Side-chain swaps in a nanobody against a sulfur carrier protein

The target is the molybdopterin synthase sulfur carrier subunit from a Clostridiales bacterium.

Target sequence: MVKTGETKVLKVSGPEGGKRLRFLTVTLSLYAGLDRHLSSPARGPLTVEVQQGLRVADVLEDLRVPREEVKVVIVNHRLTGLDHVLADGDRVAVFPTVAGG

Starting nanobody, numbered sequentially along the chain: QVQLVESGGGSVQAGGSLRLSCVASGDTFSLFTMGWFRQAPGKEREGVAALNKVTGSTYYADSVKGRFTVSLDNAKNTVYLQMNSLKPEDTALYYCAASRRPVIVFGLEGLYNYWGQGTQVTVSA

Every structure here is a computed model, and every binding outcome is a prediction drawn from those models rather than a measurement.

Q: In the starting design, our first template, binder Arg101 in CDR3 forms a salt bridge with target Asp62, and binder Leu108 rests against target Leu38 and Ser40. Do Arg101→Tyr and Leu108→Tyr damage binding?

A: They do; predicted binding suffers badly. The candidate has no reliable pose. Losing the charge pair or crowding position 108 could each be responsible.

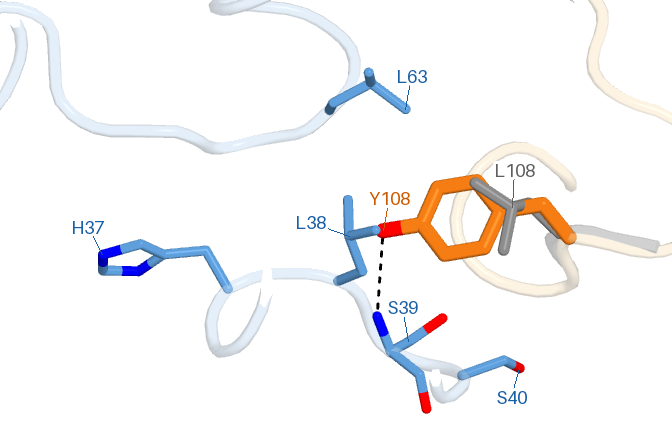
Leu108→Tyr near target Leu38 and Ser40, with the old side chain gray, the new one orange and target residues blue. In every panel, a dashed line is a polar contact in that particular model; the description keeps to bonds found in a majority of the models.

Q: Say we put Tyr59→Phe, Leu108→Asn and Glu109→Gln into the binder. Tyr59 in CDR2 hydrogen-bonds to target Glu49, Leu108 touches target Leu38 and Ser40, and Glu109 makes a backbone hydrogen bond to target Ser39. Gain, loss, or no real change?

A: A large predicted loss, with no trustworthy placement on the target. Removing the tyrosine hydroxyl and making a greasy contact polar are both plausible costs.

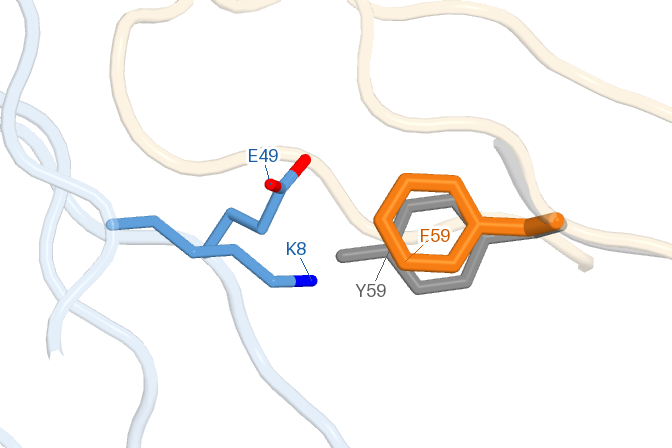
Tyr59→Phe laid onto the template's pose, near target Lys8 and Glu49.

Q: Binder Pro102 in CDR3 pairs its backbone with target Gln51 and leans on target Gln51 and Leu54, while binder Leu108 meets target Leu38 and Ser40. Would a candidate with Pro102→Gly and Leu108→Ile beat the template?

A: Most likely, yes; predicted binding improves, and this becomes the template. Gly102 keeps the backbone bond, and Ile108 keeps leucine's partners. New hydrogen bonds link binder Thr55 to target Glu49, and binder Gly107 and Glu109 to target Ser40. A more flexible loop may settle better, though neither swap can take sole credit.

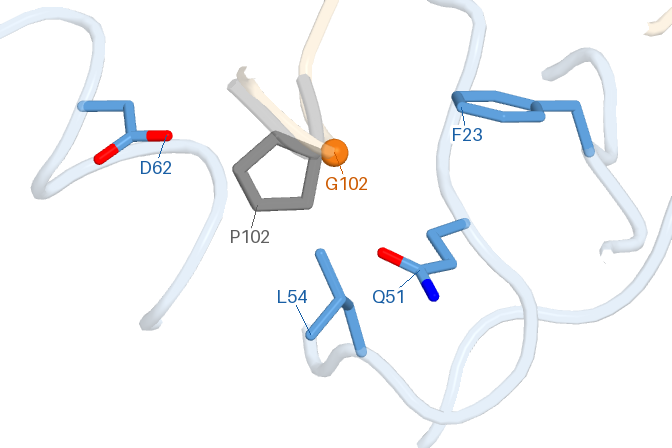
Pro102→Gly beside target Gln51 and Leu54.

Q: Binder Gly102 now holds the backbone hydrogen bond to target Gln51. Does Gly102→Val make this a weaker binder?

A: Yes, far weaker in the prediction, and no convincing pose emerges. Since both proline and glycine work here, the trouble may be that branched valine suits the local backbone shape poorly.

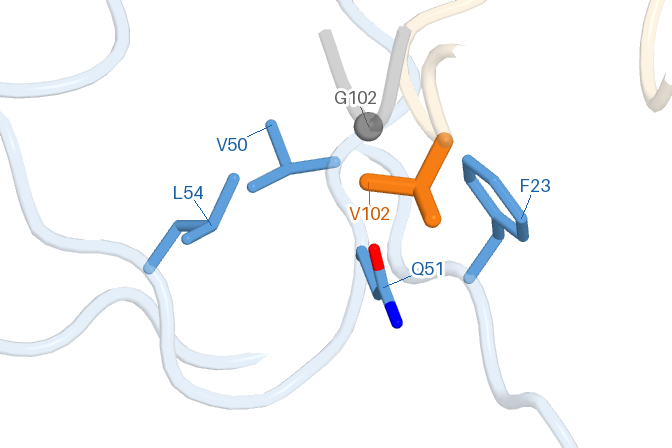
Gly102→Val laid onto the template's pose, near target Gln51 and Leu54.

Q: Binder Ile104 in CDR3 touches target Phe23 and pairs backbone to backbone with target Glu49. Does Ile104→Met damage binding?

A: It doesn't; predicted binding improves, and the swap joins the template. Met104 keeps the backbone bond and lies against target Glu49 instead of Phe23, while binder Arg101 gains packing against target Asp62. Flexible, unbranched methionine may let this stretch fit more comfortably along the target's strand.

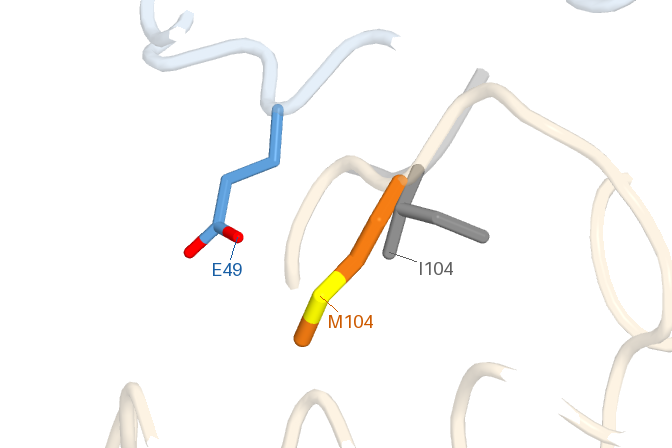
Ile104→Met beside target Glu49, with the old binder laid onto the new pose.

Q: Say we introduce Phe29→Ser in CDR1, with Gly56→Gln and Ser57→Glu in CDR2. Of these binder residues, only Ser57 has a steady contact, a hydrogen bond to target Glu49. Gain, loss, or no real change?

A: A large predicted loss. The pose shifts, Glu57 only grazes target Glu49, and the other two still make no lasting contact. Repulsion between the glutamates is a likely cause, although that swap is not isolated.

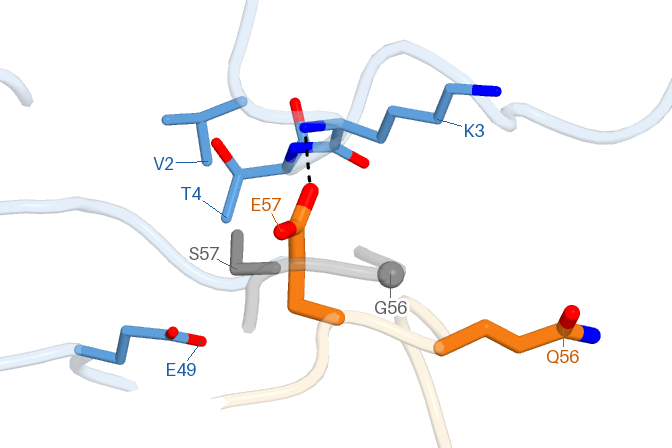
Ser57→Glu and Gly56→Gln near target Val2, Lys3, Thr4 and Glu49.

Q: Binder Phe32 in CDR1 touches target Phe23. In CDR3, Val105 sits against target Leu46 and Val48, and Glu109 makes backbone hydrogen bonds to target Ser39 and Ser40. Would a candidate with Phe32→Tyr, Val105→Gly and Glu109→Asp beat the template?

A: Probably not; it is predicted to fall far short, and its placement is uncertain. Stripping the valine side chain from a hydrophobic patch is one reasonable suspect.

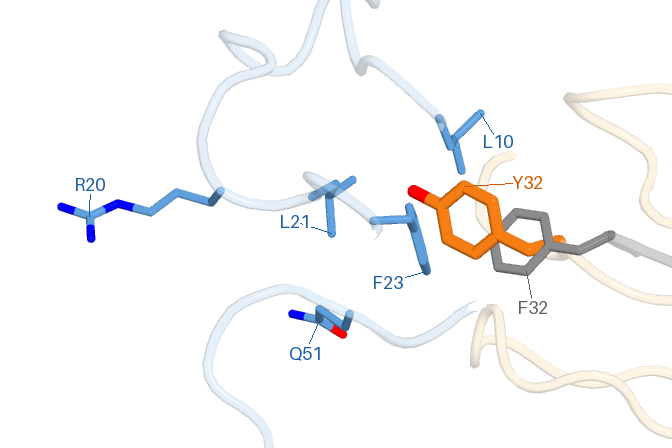
Phe32→Tyr near target Leu21 and Phe23.

Q: Binder Tyr59 both hydrogen-bonds to target Glu49 and rests against it. Does Tyr59→Asn weaken binding?

A: No, predicted binding is about the same, and the template keeps tyrosine. The shorter Asn59 has no steady partner. Binder Asn52 and Met104 also lose their packing against target Glu49, and binder Thr55 its hydrogen bond. The contacts don't explain why this costs so little.

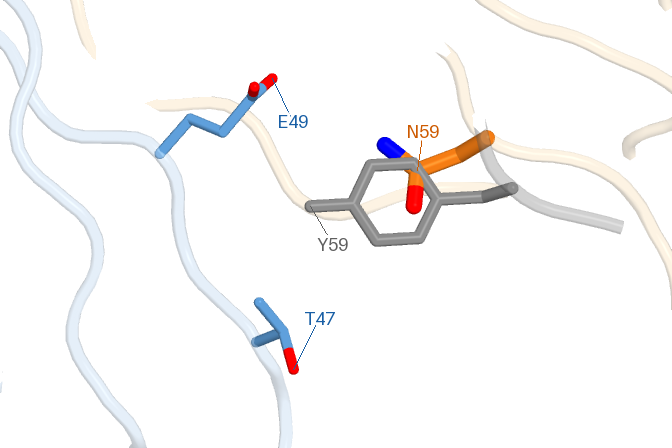
Tyr59→Asn near target Thr47 and Glu49.

Q: Binder Ser57 and Met104 both contact target Glu49, while binder Val103 sits against Val59 and Asp62 on a target helix. Do Ser57→Arg, Val103→Ile and Met104→Val damage binding?

A: They do; predicted binding suffers. Arg57 hydrogen-bonds to target Thr25 and touches target Glu49, Ile103 additionally reaches target Leu63, and Val104 keeps methionine's contacts. Nothing here clearly accounts for the drop, though returning to a branched side chain at 104 may contribute.

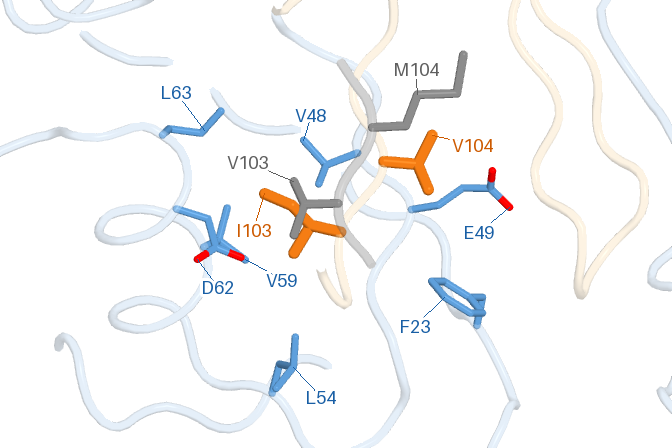
Val103→Ile and Met104→Val near target Glu49, Val59, Asp62 and Leu63.

Q: Say we make Phe29→Ser, Asn52→Asp and Thr55→Ser. Binder Phe29 has no steady contact, Asn52 and Thr55 in CDR2 hydrogen-bond to target Glu49, and Thr55 also touches target Val9 and Phe23. Gain, loss, or no real change?

A: A large predicted loss, without a dependable pose. Asp52 would put a negative charge beside target Glu49, so repulsion is again a plausible reason.

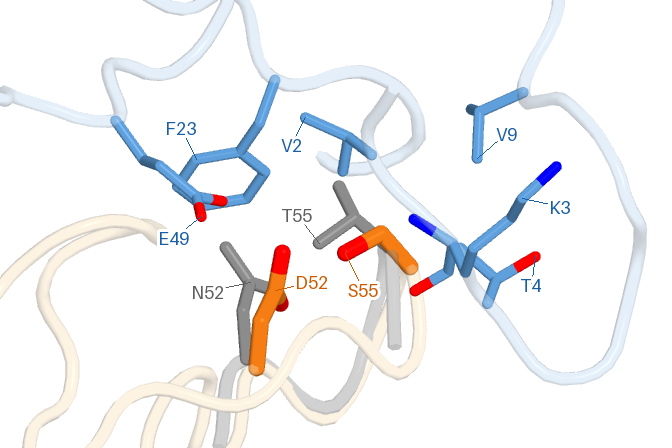
Thr55→Ser and Asn52→Asp laid onto the template's pose, near target Val9, Phe23 and Glu49.

Q: Binder Arg101 lies against target Asp62 and forms a salt bridge with it, but also sits near the like charge of target Arg64. Would Arg101→Tyr alone beat the template?

A: Probably not; predicted binding falls far short. Tyr101 still touches target Asp62, and binder Gly110 gains a backbone hydrogen bond to target Arg64, but the salt bridge is gone. That charge pair apparently matters more than any relief from repulsion.

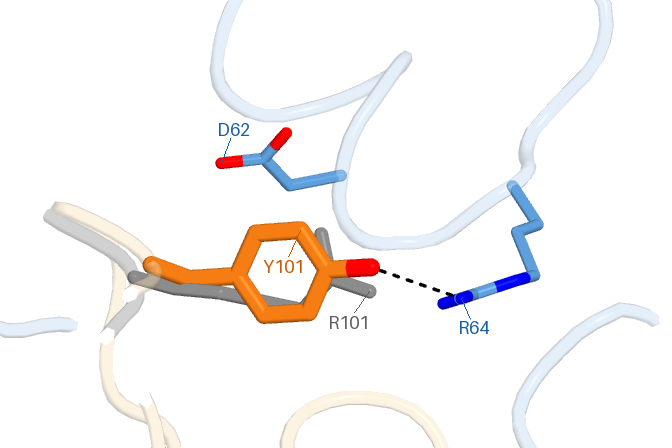
Arg101→Tyr beside target Asp62 and Arg64.

Q: Binder Gly107 in CDR3 makes a backbone hydrogen bond to Ser40 in a target loop. Does Gly107→Phe make this a weaker binder?

A: Yes, it is predicted to be much weaker. With no credible pose to inspect, the reason is unclear, but a large, wholly nonpolar ring may be a poor match for this serine-bearing loop.

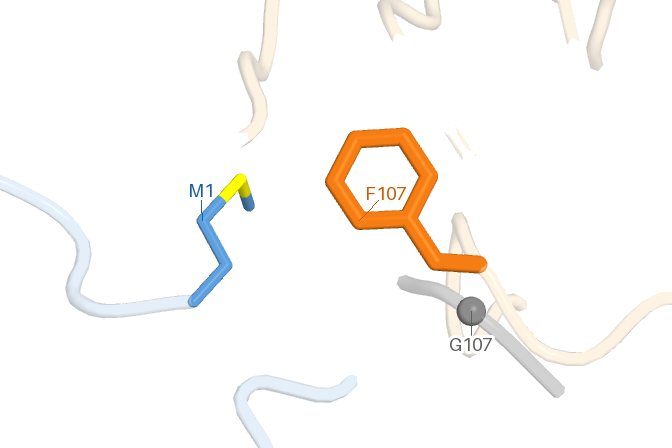
Gly107→Phe with target Met1.

Q: Binder Asn52 touches and hydrogen-bonds to target Glu49, and binder Ile108 nestles against target Leu38 and Ser40. Do Asn52→Asp and Ile108→Tyr damage binding?

A: They do; predicted binding suffers severely, and the pose is unresolved. Asp52 and Tyr108 have each appeared in an earlier losing candidate, but never alone. Charge repulsion, excess bulk or both could be at work.

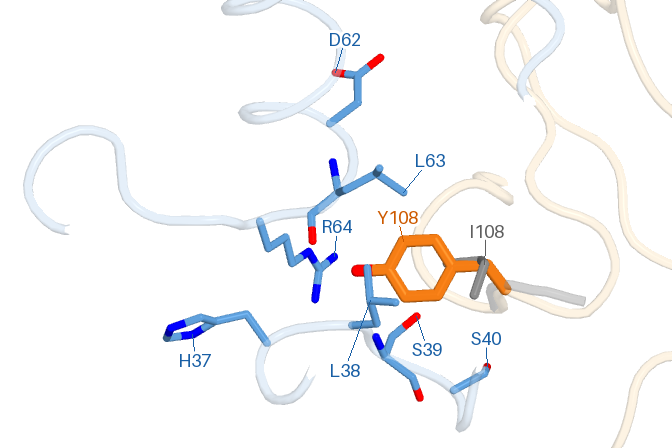
Ile108→Tyr laid onto the template's pose, near target Leu38, Ser40 and Leu63.

Q: Say we build in Val103→Ile and Val105→Tyr. Binder Val103 meets target Val59 and Asp62, and binder Val105 meets target Leu46 and Val48. Gain, loss, or no real change?

A: A large predicted loss, and no reliable complex. Ile103 was accommodated in an earlier pose, so suspicion leans toward tyrosine being too large for the space at 105.

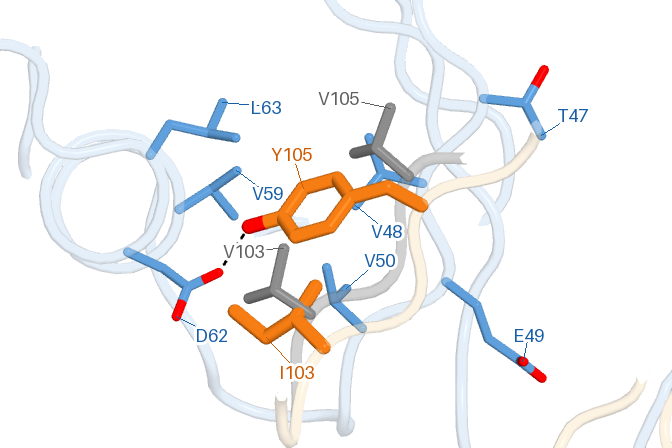
Val103→Ile and Val105→Tyr near target Val48, Val59, Asp62 and Leu63.

Q: Binder Phe29 has no steady partner, binder Val103 touches target Val59 and Asp62, and binder Met104 runs alongside target Glu49. Would a candidate with Phe29→Gln, Val103→Lys and Met104→Trp beat the template?

A: Probably not; it is predicted to bind far worse and cannot be placed with confidence. Lysine might pair with target Asp62, but it would also bring charge against hydrophobic target Val59, and tryptophan may crowd the paired backbones.

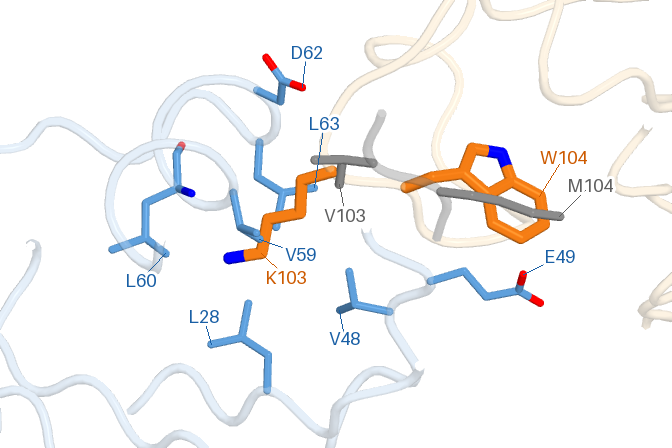
Val103→Lys and Met104→Trp laid onto the template's pose, near target Glu49, Val59 and Asp62.

Q: Binder Thr55 touches target Val9 and Phe23 and hydrogen-bonds to target Glu49. Binder Gly56 has no steady contact, and Gly107 makes its backbone bond to target Ser40. Do Thr55→Ser, Gly56→Arg and Gly107→His make this a weaker binder?

A: No, a stronger one by prediction, and all three enter the template. Ser55 keeps its hydrogen bond but loses the packing, Arg56 finds no lasting partner, and His107 keeps the backbone bond. Binder Met104 also stops packing against target Glu49. These contacts don't explain the gain. Arginine might add longer-range attraction to that glutamate, and polar histidine may suit position 107 better than phenylalanine.

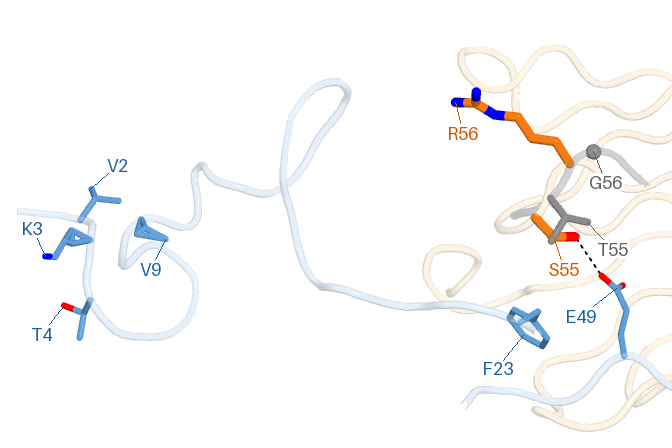
Thr55→Ser and Gly56→Arg near target Val9, Phe23 and Glu49.

Q: Binder Phe32 lies against target Leu21 and Phe23. Does Phe32→Leu damage binding?

A: It doesn't; predicted binding is stable, and the template stays as it is. Leu32 loses target Leu21 but still touches target Phe23, suggesting that a smaller hydrophobic side chain is enough here.

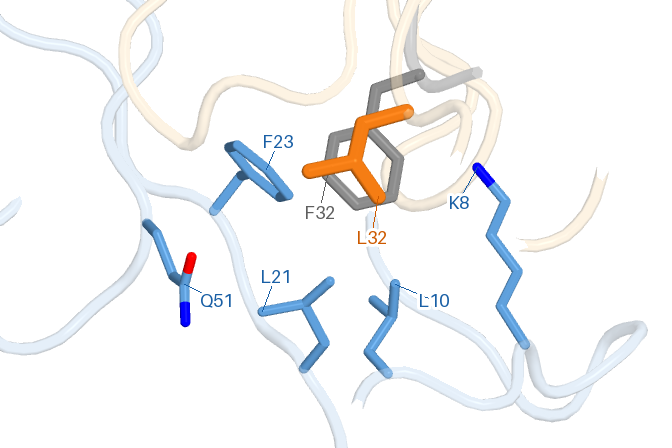
Phe32→Leu beside target Leu21 and Phe23.

Q: Say we make Gly110→Tyr in CDR3, where the binder's glycine has a backbone hydrogen bond to target Ser39. Gain, loss, or no real change?

A: No real change is predicted, so glycine stays. Tyr110 touches target Leu38, Ser39, Leu63 and Arg64 and hydrogen-bonds to the backbone of target Leu63. However, the original hydrogen bond disappears, binder Arg101 loses packing against target Asp62, and binder Val105 loses target Leu46. The gains and losses may cancel.

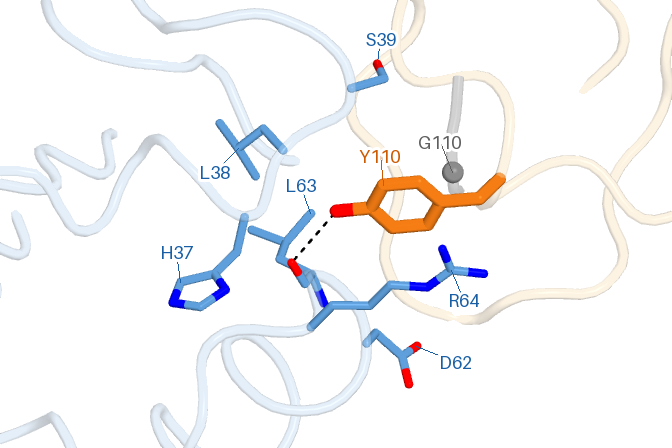
Gly110→Tyr among target Leu38, Ser39, Leu63 and Arg64.

Q: Binder Gly102 and His107 make backbone hydrogen bonds to target Gln51 and Ser40, respectively, and binder Leu111 rests on target Asp62 and Leu63. Would a candidate with Gly102→Leu, His107→Ser and Leu111→Trp beat the template?

A: Probably not; predicted binding is far worse, with no settled pose. Leucine at 102 echoes the earlier loss with valine, though tryptophan could also crowd the target helix.

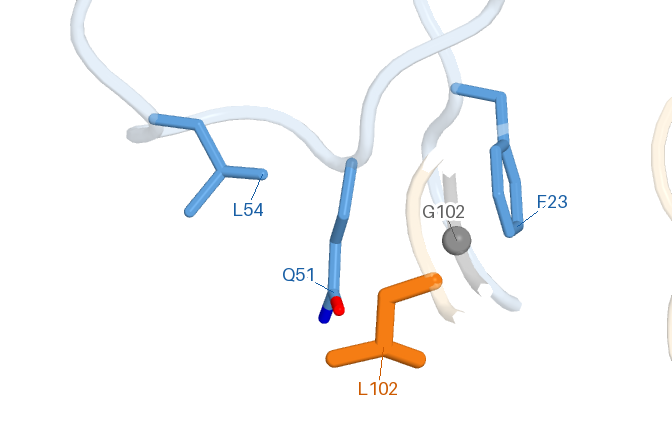
Gly102→Leu near target Phe23, Gln51 and Leu54.

The best design overall carries Thr55→Ser, Gly56→Arg, Pro102→Gly, Ile104→Met, Gly107→His and Leu108→Ile. Its interface is modeled with confidence, and it is predicted to bind far better than the starting nanobody.

Final sequence: QVQLVESGGGSVQAGGSLRLSCVASGDTFSLFTMGWFRQAPGKEREGVAALNKVSRSTYYADSVKGRFTVSLDNAKNTVYLQMNSLKPEDTALYYCAASRRGVMVFHIEGLYNYWGQGTQVTVSA

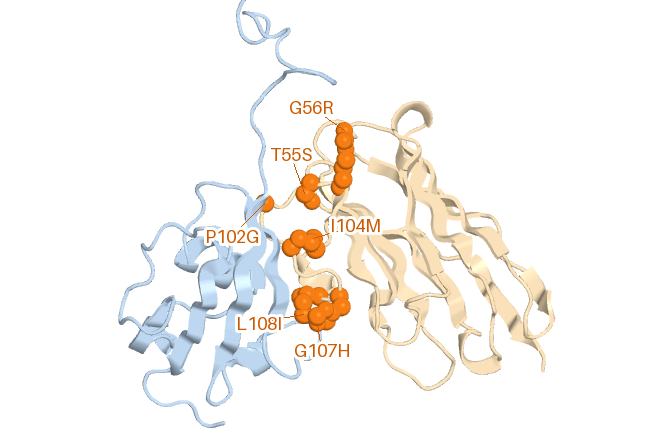
The whole final complex, with the target pale blue, the binder pale orange and side chains that differ from the start as orange spheres.

The predictions favor a binder whose CDR3 carries most of the interface. Binder positions 102 and 104 pair their backbones with target Gln51 and Glu49, with glycine and methionine the favored residues. Binder positions 107, 109 and 110 add backbone hydrogen bonds to target Ser39 and Ser40. Position 101 calls for arginine opposite target Asp62. Modest aliphatic side chains at binder positions 103, 105, 108 and 111 cover target Val59, Leu46, Val48, Leu38 and Leu63.

Outside CDR3, the models favor hydrophobic residues at binder positions 32 and 54 against target Leu21 and Phe23, and neutral hydrogen-bonding residues such as binder Asn52 and Ser55 around target Glu49. There is some latitude in the binder, since Leu32, Asn59 and Tyr110 each leave predicted binding about level.

The clearest things to avoid in the binder, each shown by a single swap, are tyrosine at 101, valine at 102 and phenylalanine at 107. Combined swaps argue less firmly against acidic residues near target Glu49, and against putting large rings, polar groups or glycine at the aliphatic positions. The predictions reward a close fit and compatible charges more consistently than added contacts.